The starting design is a nanobody that sits across a helical face of a bacterial DUF2007 domain-containing protein, with its CDR3 reaching a neighbouring strand.

Target sequence: MPLAMVREYSTRIDADVARLALEAEGIPAVLFDAGVSSLGLGPIASARLMVDESDVDRAKKILDGATA

Starting nanobody: EVQLLESGGGLVQPGGSLRLSCAASGFTISNYFMSWVRQAPGKGPEWVSGINARGGRTYYARSVKGRFTISRDNSKNTLYLQMNSLRAEDTAVYYCARLGTASEYTSDGDFELYRGQGTLVTVSS

Numbering runs sequentially along each chain. Binder F33, W47, Y59, L99 and L113 share the target helix from D14 to A24, while framework V37 and P45 cover target I13. On one side, binder Y32, T101 and A102 meet target D64 and G65. On the other, binder F111 and E112 lie along target R7 to S10. All structures and binding changes here are computed predictions, not measurements.

The first variant is F111->Y, at a CDR3 phenylalanine that rests against target R7 and Y9. Predicted affinity is essentially unchanged, so the start remains the incumbent, the best design so far. The tyrosine only grazes target Y9, and the contacts do not explain why that loss of packing is tolerated.

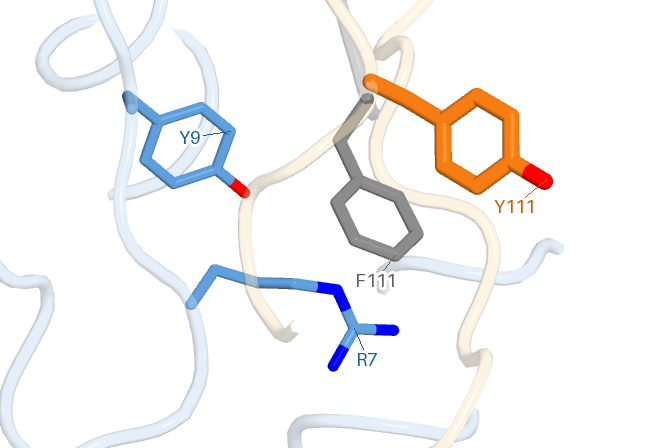
F111->Y beside target R7 and Y9, with the old side chain gray, the new one orange and target residues blue. The close-ups each come from a single predicted structure, whose polar contacts are dashed; the text counts only contacts that most of the models share.

E112->D shortens a CDR3 glutamate that hydrogen-bonds to target S10 and lies near the like charge of target D14. Predicted affinity increases, and the mutation is carried forward. The aspartate keeps the bond and also packs against target S10. It is still near target D14, so a closer fit is a likelier reason than relief of repulsion.

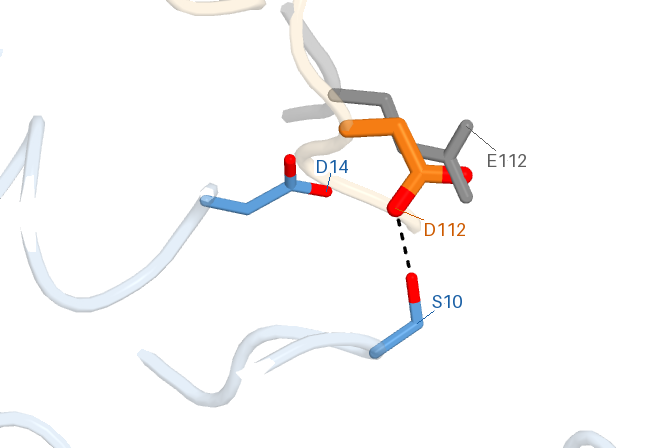
E112->D with target S10 and D14.

D110->K reverses the charge of a CDR3 residue that only brushes target S10. This increases predicted affinity and gives a new incumbent. The lysine lies against target E8 and Y9, where its length, and perhaps its charge, may suit the acidic strand. Elsewhere, binder Y32 gains packing on target D64 and a hydrogen bond to its backbone, and binder W47 reaches target V17.

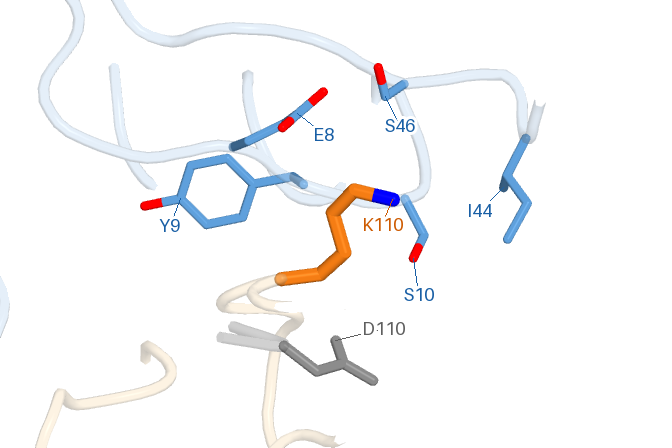
D110->K among target E8, Y9, S10, I44 and S46.

Binder L113 rests on target D14 and V17, and its backbone hydrogen-bonds to that aspartate. With L113->R, predicted affinity decreases sharply. The complex cannot be placed reliably, so one can only suspect that a long, charged side chain fits poorly beside the valine.

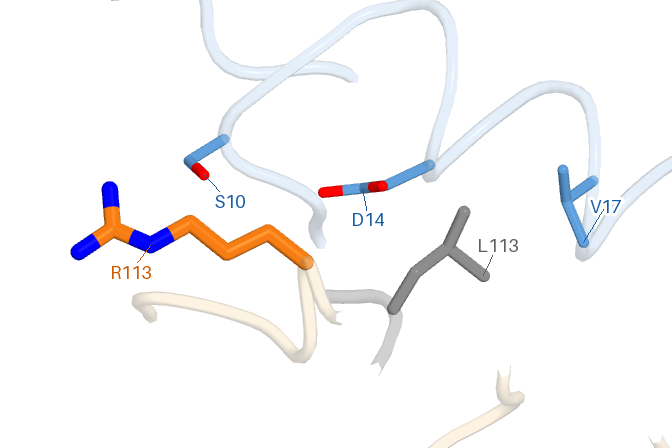
L113->R with target S10, D14 and V17.

L113->N replaces the same leucine, over target D14 and V17, with a polar residue of similar size. The decrease in predicted affinity is large. Asparagine adds hydrogen bonds to target D14 but leaves target V17, and binder Y32 loses target D64. The extra bonds apparently cannot replace the hydrophobic contact.

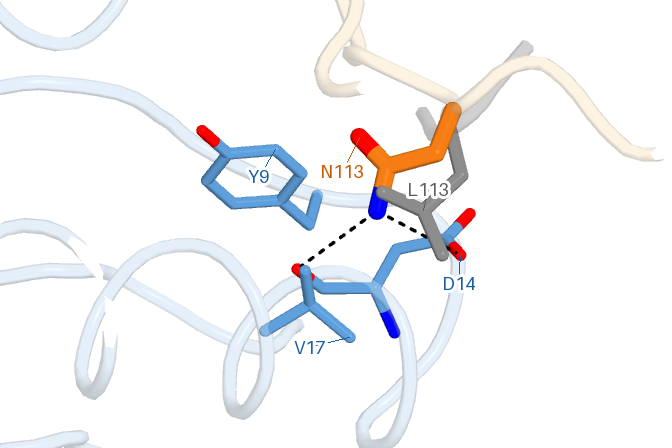
L113->N with target Y9, D14 and V17.

In the incumbent, binder F111 contacts target R7 and Y9 and shares a backbone hydrogen bond with target E8. F111->M decreases predicted affinity steeply. Methionine keeps these contacts and adds a backbone bond to target S10, so local contacts do not explain the result. Across the interface, binder N31 loses target G65 and binder Y32 loses target D64, suggesting that the ring helps seat the whole nanobody.

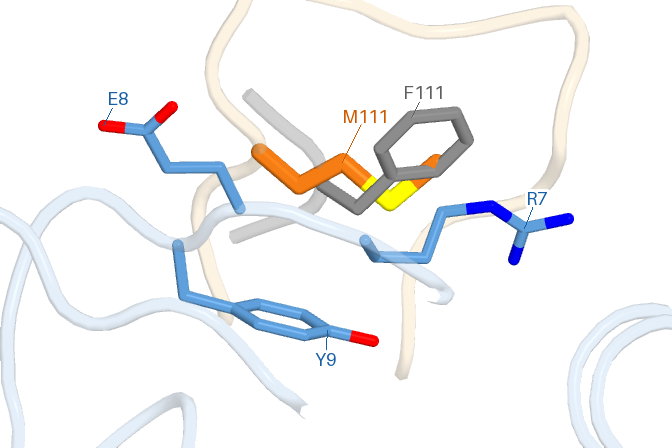
F111->M against target R7, E8 and Y9.

F33->L alters the CDR1 residue that spans target V17, L20, A21 and A24. Predicted affinity decreases greatly, and no dependable pose emerges. Leucine is hydrophobic too, but probably lacks the breadth to cover this patch.

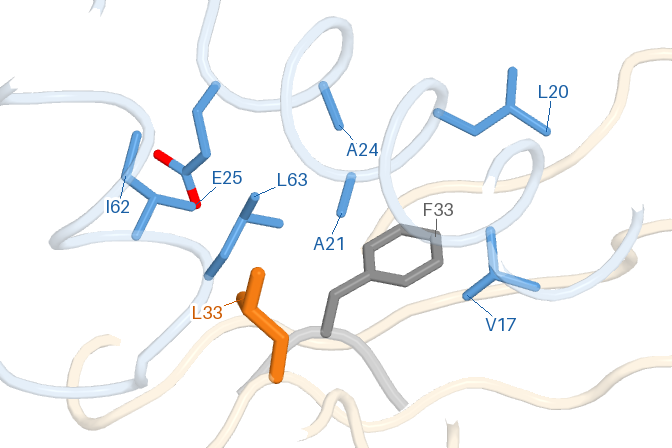
F33->L near target V17, L20, A21, A24 and L63.

F111->T puts a small, branched side chain in place of the ring on target R7 and Y9. Predicted affinity decreases. Threonine still touches target R7 but gives up target Y9 and the backbone bond to target E8, plausibly because it is too short to stand in for a ring.

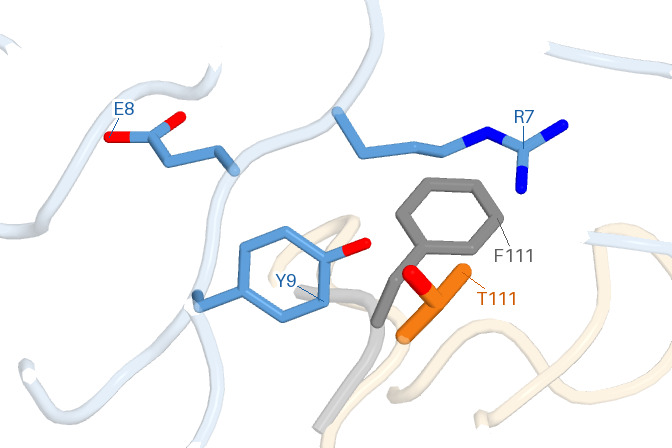
F111->T with target R7, E8 and Y9.

F33->I returns to the phenylalanine covering the target helix from V17 to A24. The result is a large decrease in predicted affinity. Isoleucine retains only target A21 from that patch and picks up target L63, while binder N31 and Y32 lose contacts at target G65 and D64. A flat aromatic face seems better matched to this surface.

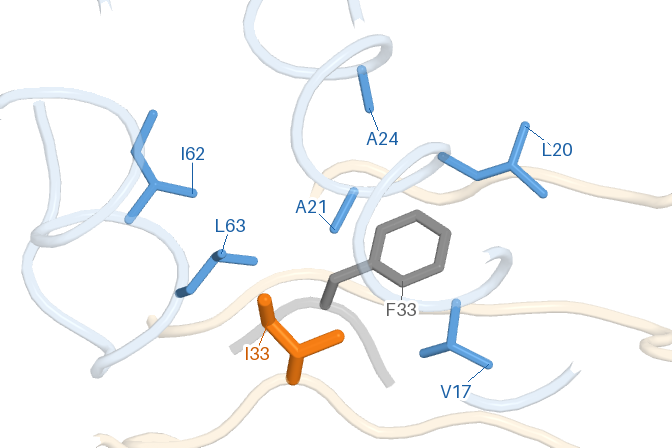
F33->I with target V17, L20, A21, A24, I62 and L63.

In CDR2, N52 makes only glancing contact with target A24 and E25. N52->D decreases predicted affinity markedly. The new carboxylate sits close to target E25, making repulsion the likely cause, and binder Y32 also loses its bond to the backbone of target D64.

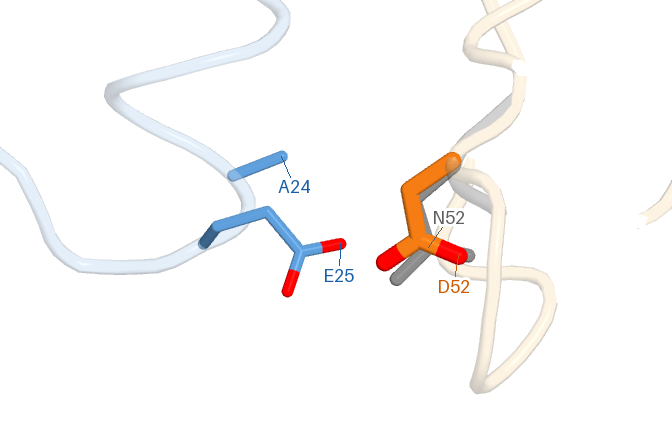
N52->D beside target A24 and E25.

F111->D swaps the ring lying on target R7 and Y9 for an acid. Predicted affinity decreases sharply. Although aspartate could in principle pair with the arginine, it makes no consistent target contact, and CDR1 contacts at target D64 and G65 are lost. Charge appears to be no substitute for aromatic bulk here.

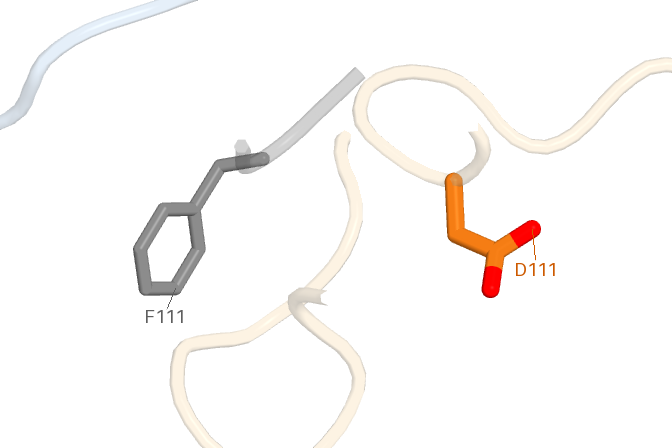
F111->D, with the old binder overlaid on the new pose and no target residue near enough to draw.

L113->P changes both side chain and backbone where the leucine meets target D14 and V17. There is a steep decrease in predicted affinity, and the pose is uncertain. Proline has no amide hydrogen, so it presumably forfeits the backbone bond to target D14 and may distort the loop.

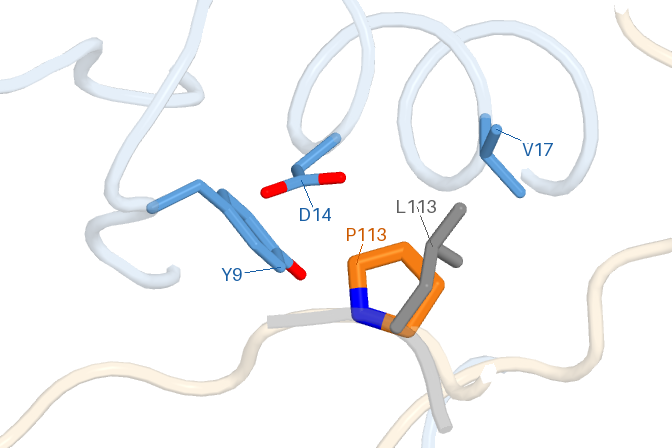
L113->P with target Y9, D14 and V17.

N52->K places a long, basic side chain where asparagine skims target A24 and E25. Predicted affinity increases, and this variant becomes the incumbent. Lysine packs against target A24 and forms a salt bridge with target E25. Given the opposite result with aspartate, charge complementarity is the likely explanation.

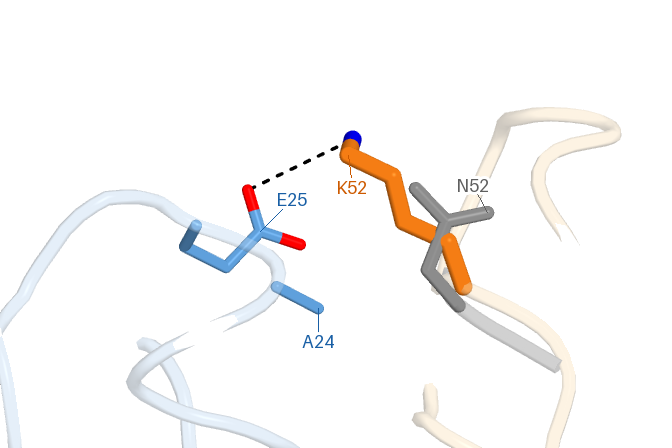
N52->K beside target A24 and E25.

K110->N shortens and neutralizes the lysine lying along target E8 and Y9. It brings a large decrease in predicted affinity. Asparagine merely grazes target S10, while binder Y32 loses target D64 and binder L99 loses target L63. The lysine's reach may therefore help position the wider interface.

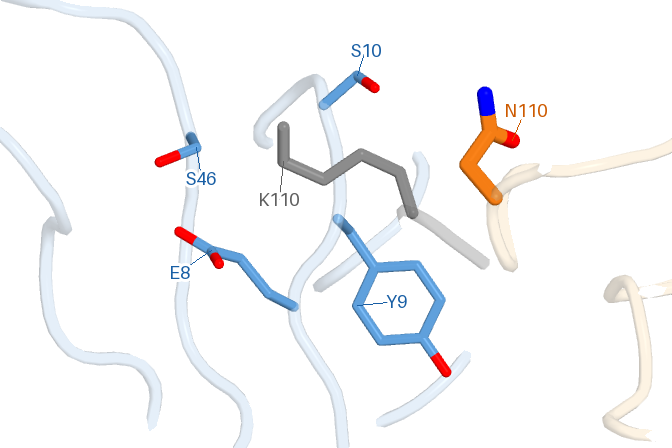
K110->N with target E8, Y9, S10 and S46.

K110->D restores the starting residue in place of that lysine on target E8 and Y9. Predicted affinity decreases. Aspartate finds no lasting contact, and the same contacts at target L63 and D64 disappear. Since neutral asparagine costs even more, lost packing fits these results better than repulsion alone.

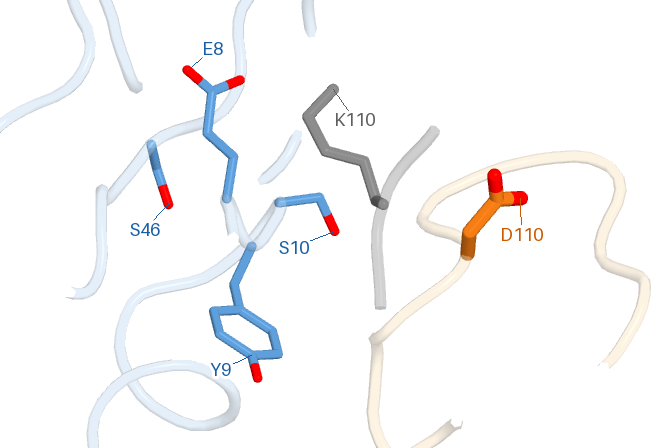
K110->D with target E8, Y9, S10 and S46.

Binder D112, near target D14, packs against target S10 and hydrogen-bonds to its side chain and backbone. After the reversion D112->E, predicted affinity holds about level, and the incumbent stays. Glutamate keeps the packing and the side-chain bond, while binder K110 and F111 gain contacts with target S10. These may compensate, suggesting that aspartate's earlier advantage depends on the surrounding sequence.

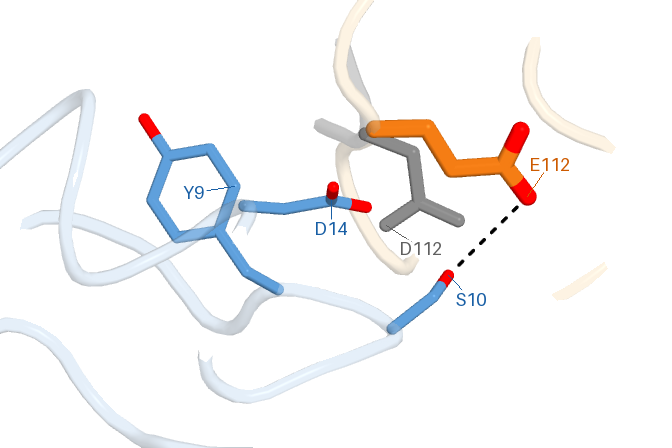
D112->E with target Y9, S10 and D14.

R54->I replaces a CDR2 arginine that hydrogen-bonds to the backbone of target G65. Predicted affinity decreases greatly. Isoleucine has no stable target contact. Binder N31 trades its contact with target G65 for a backbone bond to target A66, and binder Y32 loses target D64. The arginine probably anchors this edge.

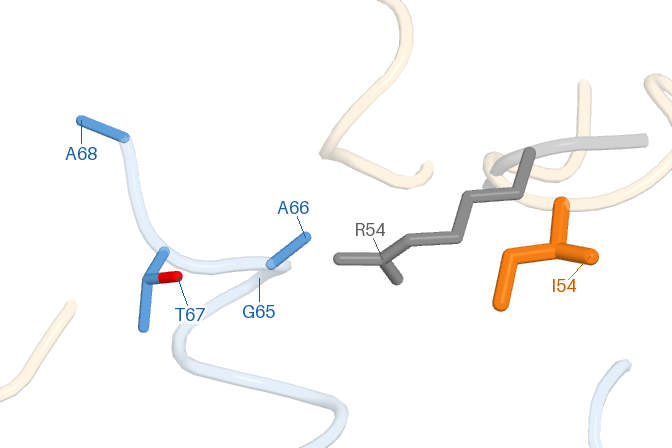
R54->I near target G65, A66, T67 and A68.

D112->N removes the charge from the aspartate that bonds to target S10 near target D14. Predicted affinity scarcely moves, so aspartate is retained. Asparagine keeps a hydrogen bond to target S10, as every residue tried here does, which suggests that this bond matters more than the charge.

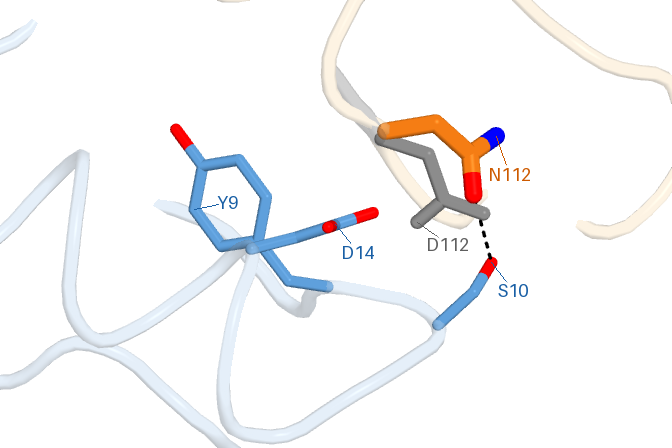
D112->N with target Y9, S10 and D14.

The best design overall is N52->K + D110->K + E112->D, with a confidently modelled interface and a large increase in predicted affinity over the start.

Final nanobody: EVQLLESGGGLVQPGGSLRLSCAASGFTISNYFMSWVRQAPGKGPEWVSGIKARGGRTYYARSVKGRFTISRDNSKNTLYLQMNSLRAEDTAVYYCARLGTASEYTSDGKFDLYRGQGTLVTVSS

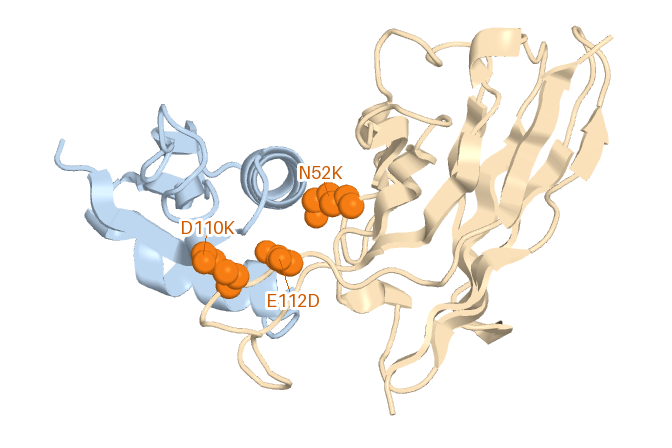
The final complex, with the target pale blue, the binder pale orange and the side chains that differ from the start as orange spheres.

For this target, the predictions favor a hydrophobic centre on the helix, with binder F33 spanning target V17 to A24 and binder L113 covering target V17 while its backbone bonds to target D14. Binder W47 and L99 share that surface but are untested. Binder position 111, by target R7 and Y9, prefers an aromatic ring, either phenylalanine or tyrosine.

Around the rim, the predictions favor long, basic binder side chains: K52 opposite target E25, K110 along target E8 and Y9, and R54 at the backbone of target G65. Binder position 112 accepts aspartate, glutamate or asparagine as a partner for target S10. The contact between binder Y32 and target D64 is worth preserving, since many variants with lower predicted affinity lose it. The binder changes to avoid are non-aromatic residues at 33 or 111, polar residues or proline at 113, an acid at 52, short polar side chains at 110, and an aliphatic residue at 54.